The target was a bacterial SnoaL-like domain-containing protein.

Target sequence: MPPEDIVAGQLAAYNRRDLEQFLSYYADPVRLCSFPSGEELADLSGPAFRPRYQALFESSPNLRATVSSRITLGDIVIDEELVTGFMGDRTIQAVAIYQVGPDKIERVWFVDRGLAARDQRREEQQ

Starting antibody Fv, numbered sequentially along each chain: VH: QVQLVQSGAEVKKPGASVKVSCKASGYNFLGSFLNWMRQAPGQGLEWMGWILPLFVYIKYADKFQGRVTFTLDTSISTAYMELSRLRSDDTAVYYCARDDNKSRALDYWGQGTLVTVSS VL: DVVMTQSPLSLPVTLGQPASISCRSSQSVLNDKGNNYLHWYLQKPGQSPQLLIYKASNRASGVPDRFSGSGSGTDFTLKISRVEAEDVGVYYCMQSLNEPYTFGQGTKLEIK

This is the structural model for those sequences.
Amino acid sequence: MPPEDIVAGQLAAYNRRDLEQFLSYYADPVRLCSFPSGEELADLSGPAFRPRYQALFESSPNLRATVSSRITLGDIVIDEELVTGFMGDRTIQAVAIYQVGPDKIERVWFVDRGLAARDQRREEQQ
Amino acid sequence: QVQLVQSGAEVKKPGASVKVSCKASGYNFLGSFLNWMRQAPGQGLEWMGWILPLFVYIKYADKFQGRVTFTLDTSISTAYMELSRLRSDDTAVYYCARDDNKSRALDYWGQGTLVTVSS
Amino acid sequence: DVVMTQSPLSLPVTLGQPASISCRSSQSVLNDKGNNYLHWYLQKPGQSPQLLIYKASNRASGVPDRFSGSGSGTDFTLKISRVEAEDVGVYYCMQSLNEPYTFGQGTKLEIK
Repeated sequence: MPPEDIVAGQLAAYNRRDLEQFLSYYADPVRLCSFPSGEELADLSGPAFRPRYQALFESSPNLRATVSSRITLGDIVIDEELVTGFMGDRTIQAVAIYQVGPDKIERVWFVDRGLAARDQRREEQQ
Repeated sequence: QVQLVQSGAEVKKPGASVKVSCKASGYNFLGSFLNWMRQAPGQGLEWMGWILPLFVYIKYADKFQGRVTFTLDTSISTAYMELSRLRSDDTAVYYCARDDNKSRALDYWGQGTLVTVSS
Repeated sequence: DVVMTQSPLSLPVTLGQPASISCRSSQSVLNDKGNNYLHWYLQKPGQSPQLLIYKASNRASGVPDRFSGSGSGTDFTLKISRVEAEDVGVYYCMQSLNEPYTFGQGTKLEIK
């Protein structure tokens, strides 16, 4: 199955709040990391992955992620996402980078927007 | 009962960093946004940003971007705010507060942490 | 950034009399679902702020019914029907529709 079809499958499960099908697209264990630091998000990775997404789905009955931009190269998929209904009625804008194995997502990086804004500020100060 | 307990007062010199802790109890720490504010002596309140522990999702106010870092230790339900390259005008009481997801109101506040920056 | 402007900034009131505080935002704080993300806080002397009113008109738990909030969009009012000694402090409005969250300048309520 192409990497982007695996990522699309987990997105569809996410939008249905179907925990078991969502988890079925991920390796066990999966590593979730910050980008560009590469720091592992221990509170989302490994044994934490299921209870965290369970809590999100239970608290977010109108949860919906929409992909505005997708880049695919080899086993890497990069999605720019807009998530509505997050933890009630919040809207979150995110960029997720997926590393996809033969049939499952093995690693995810979430882009740290604090770091990106920090780099812009440094450029403006020059 | 919901409770946010902050670390004690700090005295720092210009150019140093400070790290303030906020220990949460009585609610689902992962499931609520936690906000940081500050209040200079005799002044109003200023929002510094929020963190969502569930996904370690962070928003910093632009004014503090590049100097502030929010971190967590979820094993002890504790959030941290670190402010670097301190200036005398960073002297303030720093607060953490829980964000009620439905209303986006700050419904429970820590007791505040006085940070004094003086040469 | 959404600017929150309070009036008055200083409010001396005779004990037992009504009080009214205005808050105006530079942009609407009403979302597309009809919710006003405008909140009122009281900071009593030497204390942390405490939530009084959320989403313009809803009293927080434990807040006396002499406190009421009204308004929508850009203009909001906090009313105290009969001021008591324990109501002394600084009142802040805050919007949380858009980041950064922003506070009014504060209204210091004092007993004459």

All structures and changes in binding were predicted by computation, not measured.

## Design 1: light-chain Y101Q

The predicted affinity of the light-chain Y101Q variant came out about even with that of the starting design. The tyrosine, in CDR-L3, had only grazed target R90, and the glutamine made no steady contact, so there was probably little to lose in this pose. The substitution was not kept.

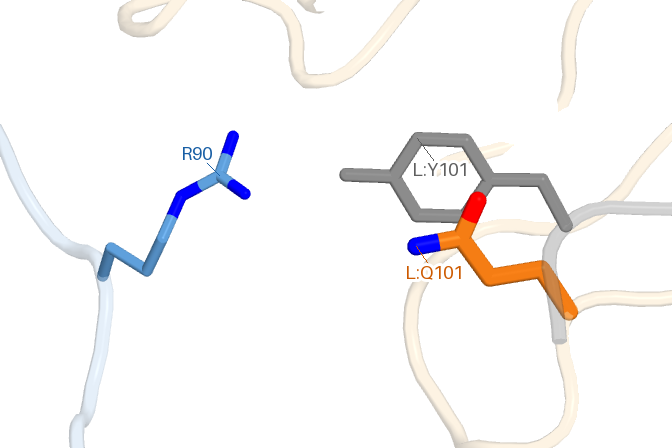
Light-chain Y101Q beside target R90, with the old side chain in gray, the new one in orange and the target in blue. Here and below, any dashes link polar atoms that lie close in one sampled model; only those that persist from model to model count as bonds in the text.

## Design 2: heavy-chain D99E

Benchmarked against the starting design, the heavy-chain D99E variant ranked higher for predicted binding. Both acids formed a salt bridge from CDR-H3 to target R90, but glutamate is one methylene longer, which may have let the binder settle differently while keeping the bridge. In the shifted pose, light-chain E99 also paired with target R90, heavy-chain L30 met target A55, and heavy-chain T74 moved its hydrogen bond from target D43 to R52. This became the best design so far.

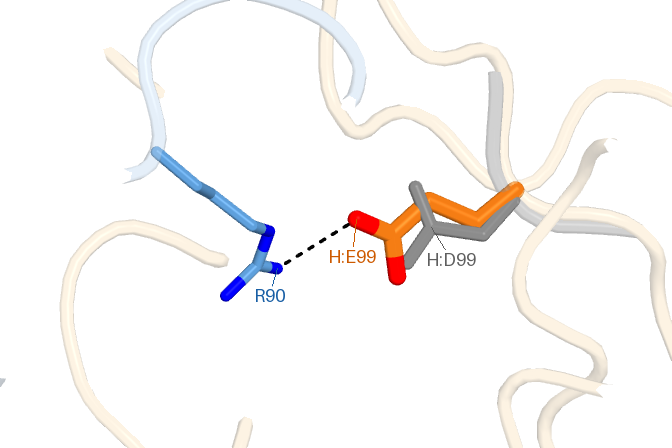
Heavy-chain D99E and target R90, with the old binder laid onto the new pose.

## Design 3: heavy-chain L54Y and light-chain E99W

The changes were heavy-chain L54Y and light-chain E99W, and the modelled hold on the target was far looser. The CDR-H2 leucine had nestled among target R52, A55, L56 and F86, while the CDR-L3 glutamate had paired with target R90. The variant could not be placed reliably, leaving no new contacts to inspect. Crowding by the larger rings was plausible, but neither substitution could be blamed individually. Both were dropped.

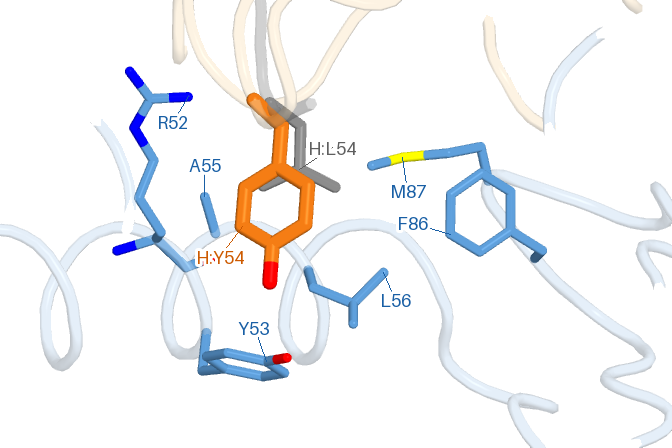
Heavy-chain L54Y among target R52, Y53, A55, L56, F86 and M87.

## Design 4: heavy-chain N101R

With heavy-chain N101R, the predicted complex seemed more loosely bound than the best design so far. This CDR-H3 position kept its contact with target M87 and now reached S59 as well. The pose moved: heavy-chain P53 gained a backbone hydrogen bond to target R52 and heavy-chain L54 met target M87, but heavy-chain L30 left target A55. Fitting in a long, charged side chain may have cost more than the new contacts returned. The asparagine stayed.

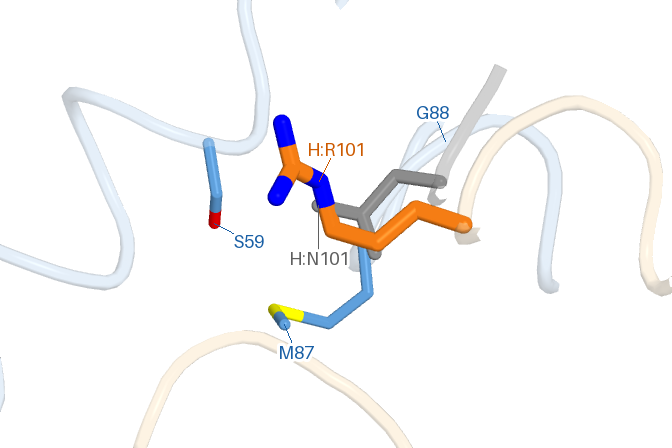
Heavy-chain N101R near target S59, M87 and G88.

## Design 5: heavy-chain F33E

The computed affinity of the heavy-chain F33E variant came out far behind that of the best design so far. The CDR-H1 phenylalanine had lain against target M87, R90 and L115. Glutamate instead formed salt bridges with target R90 and R118 in a shifted pose, and heavy-chain E99 switched from target R90 to R118. Ion pairs must pay for shedding water, and these apparently could not replace the ring's packing. The substitution was discarded.

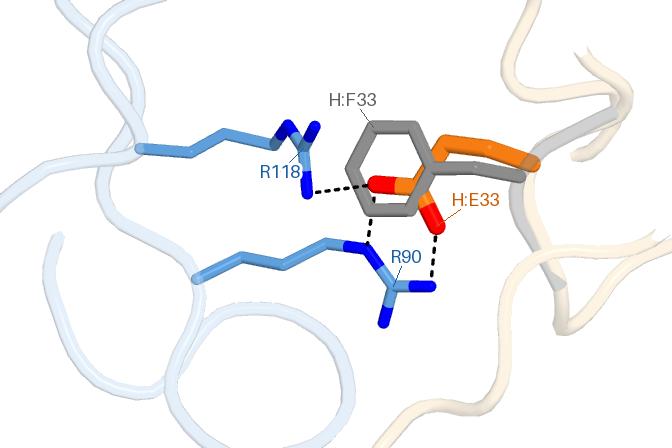
Heavy-chain F33E with target R90 and R118, the old binder overlaid on the new pose.

## Design 6: light-chain Y101F

Compared with the best design so far, the light-chain Y101F variant ranked lower for predicted binding. In the D99E background the tyrosine hydrogen-bonded to target R90, which phenylalanine, lacking the hydroxyl, only brushed. The pose also shifted. Heavy-chain F33 and W50 reached target I92, while heavy-chain L30, L52 and Y57 lost target A55, M87 and R113, respectively. The decline may have reflected this rearrangement more than the hydrogen bond itself. The tyrosine was retained.

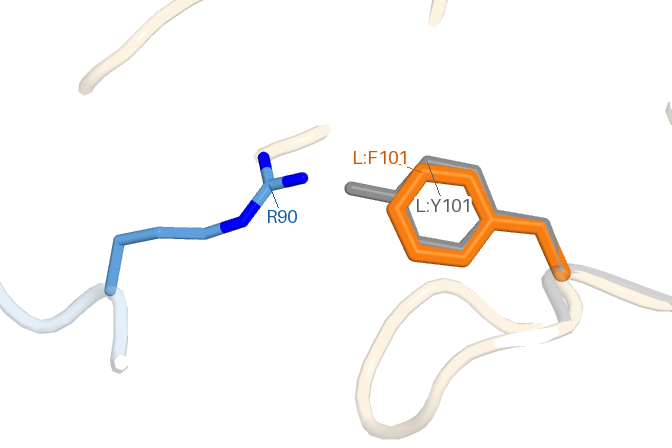
Light-chain Y101F and target R90, with the old binder laid onto the new pose.

## Design 7: heavy-chain S32H and V56N

The changes were heavy-chain S32H and V56N, and the predicted effect was a tighter hold. The CDR-H1 serine had scarcely reached target M87, and the CDR-H2 valine had rested against target D43. Neither replacement contacted the target steadily, and heavy-chain T74 lost its hydrogen bond to target R52. The contacts did not explain the gain, and neither substitution could be credited alone. Both were carried forward.

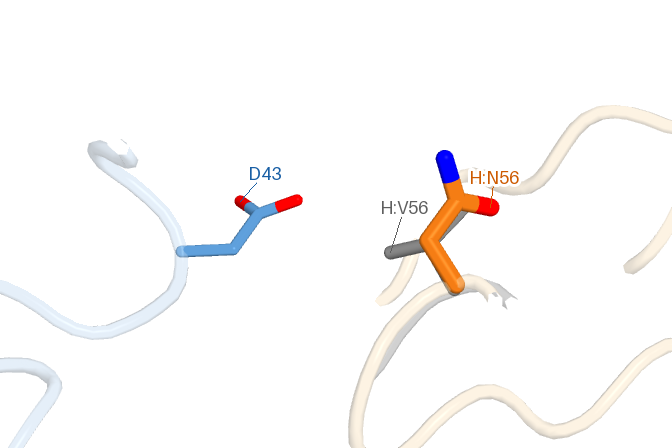
Heavy-chain V56N near target D43.

## Design 8: heavy-chain G31K

With heavy-chain G31K, the modelled complex seemed about as tightly bound as the best design so far. The CDR-H1 glycine had skimmed target S59 and M87, whereas lysine lay along target A55 and E58 and formed a salt bridge with the latter. Heavy-chain F55 gained target Y53 and L56, but heavy-chain L30 and L54 lost target A55 and F86, respectively. Gains and losses appeared to cancel, and the glycine stayed.

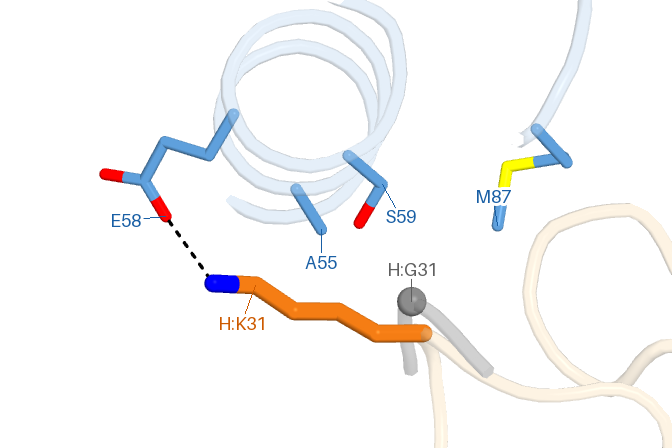
Heavy-chain G31K with target A55, E58, S59 and M87.

## Design 9: heavy-chain Y57L

The predicted affinity of the heavy-chain Y57L variant, set against the best design so far, came out behind. The CDR-H2 tyrosine had pressed against target F86 and L115, whereas leucine contacted only target A117. Heavy-chain L54 also lost target F86. A smaller, branched side chain probably covered this nonpolar patch less well than a flat ring, and it was not kept.

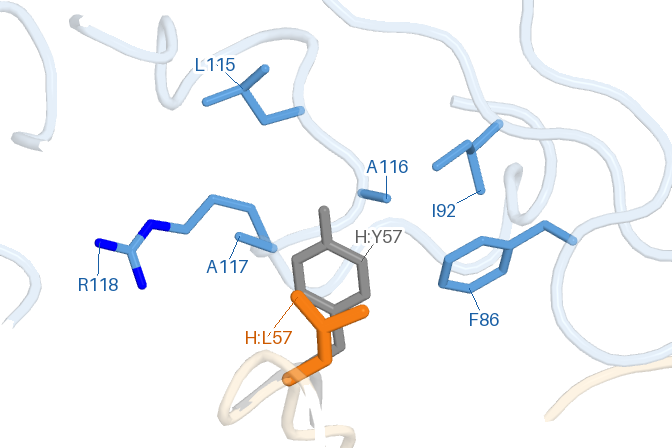
Heavy-chain Y57L with target F86, I92 and L115 through R118.

## Design 10: heavy-chain P53N

Benchmarked against the best design so far, the heavy-chain P53N variant ranked lower for computed binding. Proline had made only glancing contact with target R52, while the asparagine formed a backbone hydrogen bond to it. Heavy-chain F55 gained target Y53, and heavy-chain L30 lost target A55. Proline restricts the backbone, so its value may have lain in holding CDR-H2 in shape. It was retained.

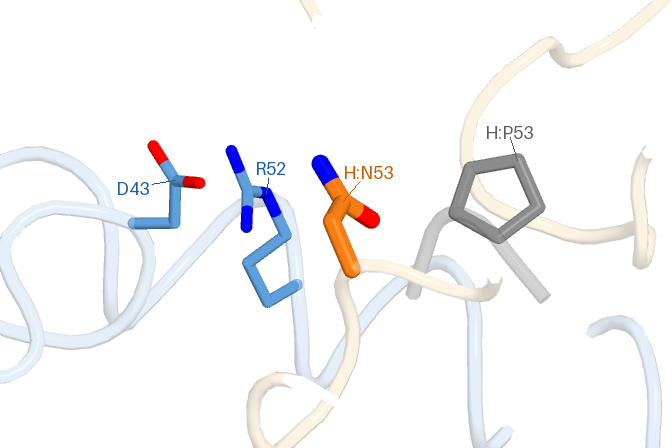
Heavy-chain P53N near target D43 and R52.

## Design 11: heavy-chain Y57W

The change was heavy-chain Y57W, and the binder's predicted hold tightened. Tryptophan kept the tyrosine's contacts with target F86 and L115 and added I92, R113 and G114. Light-chain K33 and N35 engaged target D89, through packing and a hydrogen bond respectively, although light-chain E99 lost its salt bridge to target R90. The rising order of leucine, tyrosine and tryptophan suggested that this patch rewarded a broad aromatic surface. This became the best design so far.

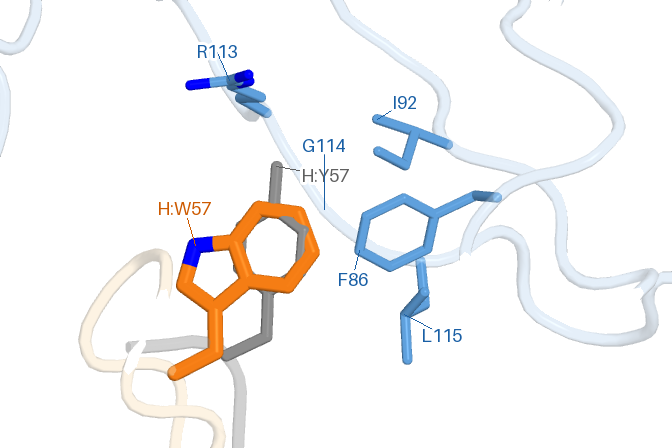
Heavy-chain Y57W with target F86, I92, R113, G114 and L115.

## Design 12: heavy-chain F55I

With heavy-chain F55I, the computed complex seemed more loosely bound than the best design so far. The CDR-H2 phenylalanine had spanned target L44, F86 and R113, of which isoleucine reached only F86. The pose shifted, restoring the bridge from light-chain E99 to target R90 but separating light-chain K33 and N35 from target D89. Hydrophobicity without the ring's reach was apparently insufficient, and the substitution was dropped.

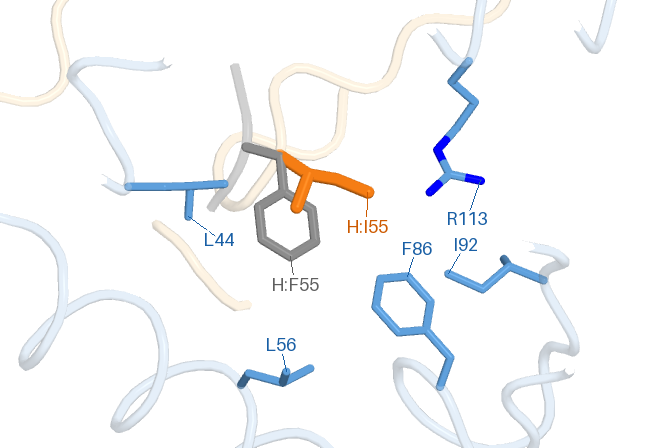
Heavy-chain F55I among target L44, L56, F86, I92 and R113.

## Design 13: heavy-chain G31F and light-chain Y37L

The expected affinity of the variant with heavy-chain G31F and light-chain Y37L came out far behind that of the best design so far. Where glycine had hardly met the target, phenylalanine pressed against target R52, A55, L56 and M87. In CDR-L1, leucine lost the tyrosine's hydrogen bond to target D89. The pose moved, taking heavy-chain N28 off target E58 and heavy-chain L30 and L54 off target A55. The added bulk, the lost bond or both could have been responsible. Neither substitution was kept.

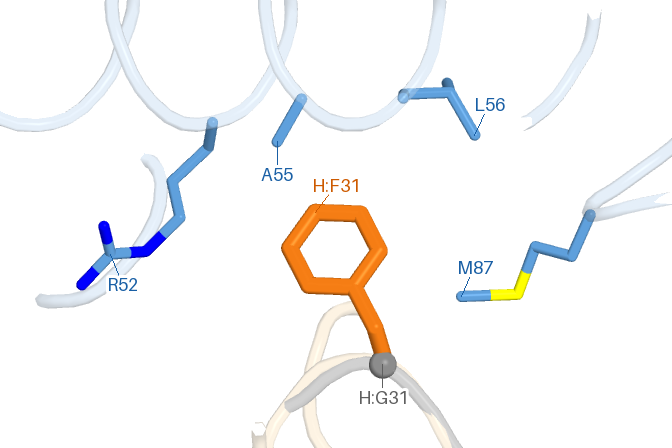
Heavy-chain G31F with target R52, A55, L56 and M87, the old binder overlaid on the new pose.

## Design 14: heavy-chain H32M and light-chain D32N

Against the best design so far, the variant with heavy-chain H32M and light-chain D32N ranked lower for predicted binding. The histidine had brushed target M87, while methionine found no steady partner. The CDR-L1 aspartate had lacked a steady contact, while asparagine rested against target E124. These small differences neither explained the decline nor singled out a substitution. Both were discarded.

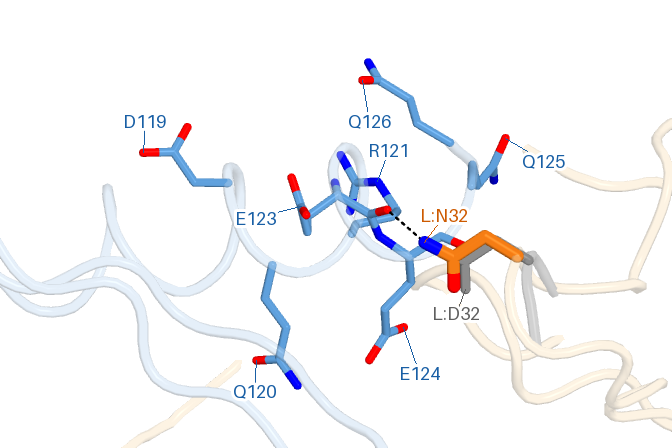
Light-chain D32N with target E124 and nearby residues, including D119, R121 and E123.

## Design 15: light-chain Y101R

The change was light-chain Y101R, and the modelled hold was neither appreciably tighter nor looser than in the best design so far. A hydrogen bond to target R90 gave way to a positive charge close to that same arginine. This would ordinarily be unfavorable, so the contacts did not explain the tolerance, though it suggested that the hydrogen bond was dispensable. The tyrosine stayed.

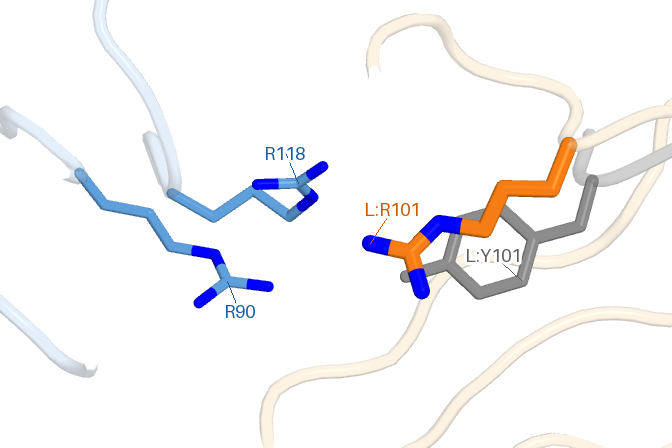
Light-chain Y101R near target R90 and R118.

## Design 16: heavy-chain L52F

With heavy-chain L52F, the predicted complex seemed far more loosely bound than the best design so far. The CDR-H2 leucine had sat against target F86 and M87, and no dependable pose emerged for phenylalanine. The ring may have been too large for that space, although there were no contacts to confirm this. The leucine was retained.

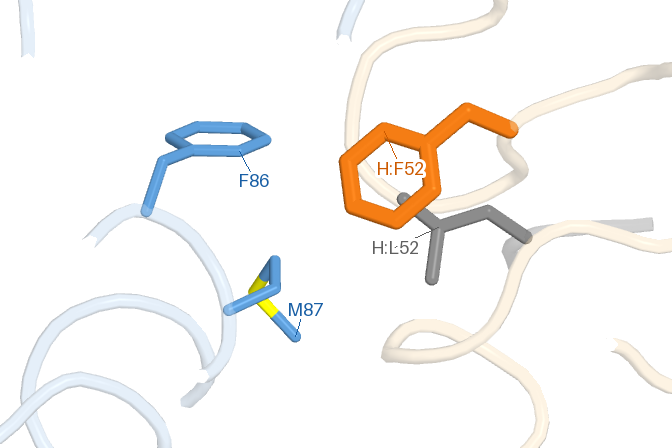
Heavy-chain L52F beside target F86 and M87.

## The final design

Design 11 was the best overall and ranked far above the start for predicted binding. It carried heavy-chain S32H, V56N, Y57W and D99E.

Final sequence: VH: QVQLVQSGAEVKKPGASVKVSCKASGYNFLGHFLNWMRQAPGQGLEWMGWILPLFNWIKYADKFQGRVTFTLDTSISTAYMELSRLRSDDTAVYYCAREDNKSRALDYWGQGTLVTVSS VL: DVVMTQSPLSLPVTLGQPASISCRSSQSVLNDKGNNYLHWYLQKPGQSPQLLIYKASNRASGVPDRFSGSGSGTDFTLKISRVEAEDVGVYYCMQSLNEPYTFGQGTKLEIK

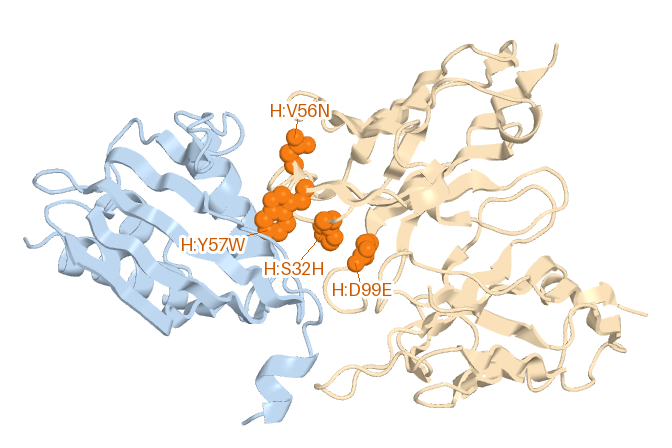
The whole final complex, with the target in pale blue, the binder in pale orange and the side chains that differ from the start as orange spheres.

## What the predictions favored

The predictions favored closely fitted nonpolar side chains around target F86, M87 and L115. On the heavy chain, this meant tryptophan at 57 and phenylalanine at 33 and 55, with leucine at 52 and proline at 53. Heavy-chain L30 and L54 extended the packing onto the target helix at R52 and A55, though neither was tested alone.

The polar side of the interface centered on target D89 and R90. Glutamate was preferred over aspartate at heavy-chain 99 as the partner for target R90. Target D89 took a salt bridge from heavy-chain R104 and hydrogen bonds from light-chain N31, N35 and Y37, whose separate contributions were not established. Heavy-chain H32 and N56 were favored as a pair, for unclear reasons.

The predictions argued against replacing the heavy-chain aromatics at 33, 55 and 57 with the acidic or aliphatic residues tried, enlarging heavy-chain L52 or N101, or giving up heavy-chain P53. No replacement for light-chain Y101 helped. New salt bridges and hydrogen bonds brought no predicted gain in heavy-chain F33E, G31K or P53N, each of which also gave up existing packing.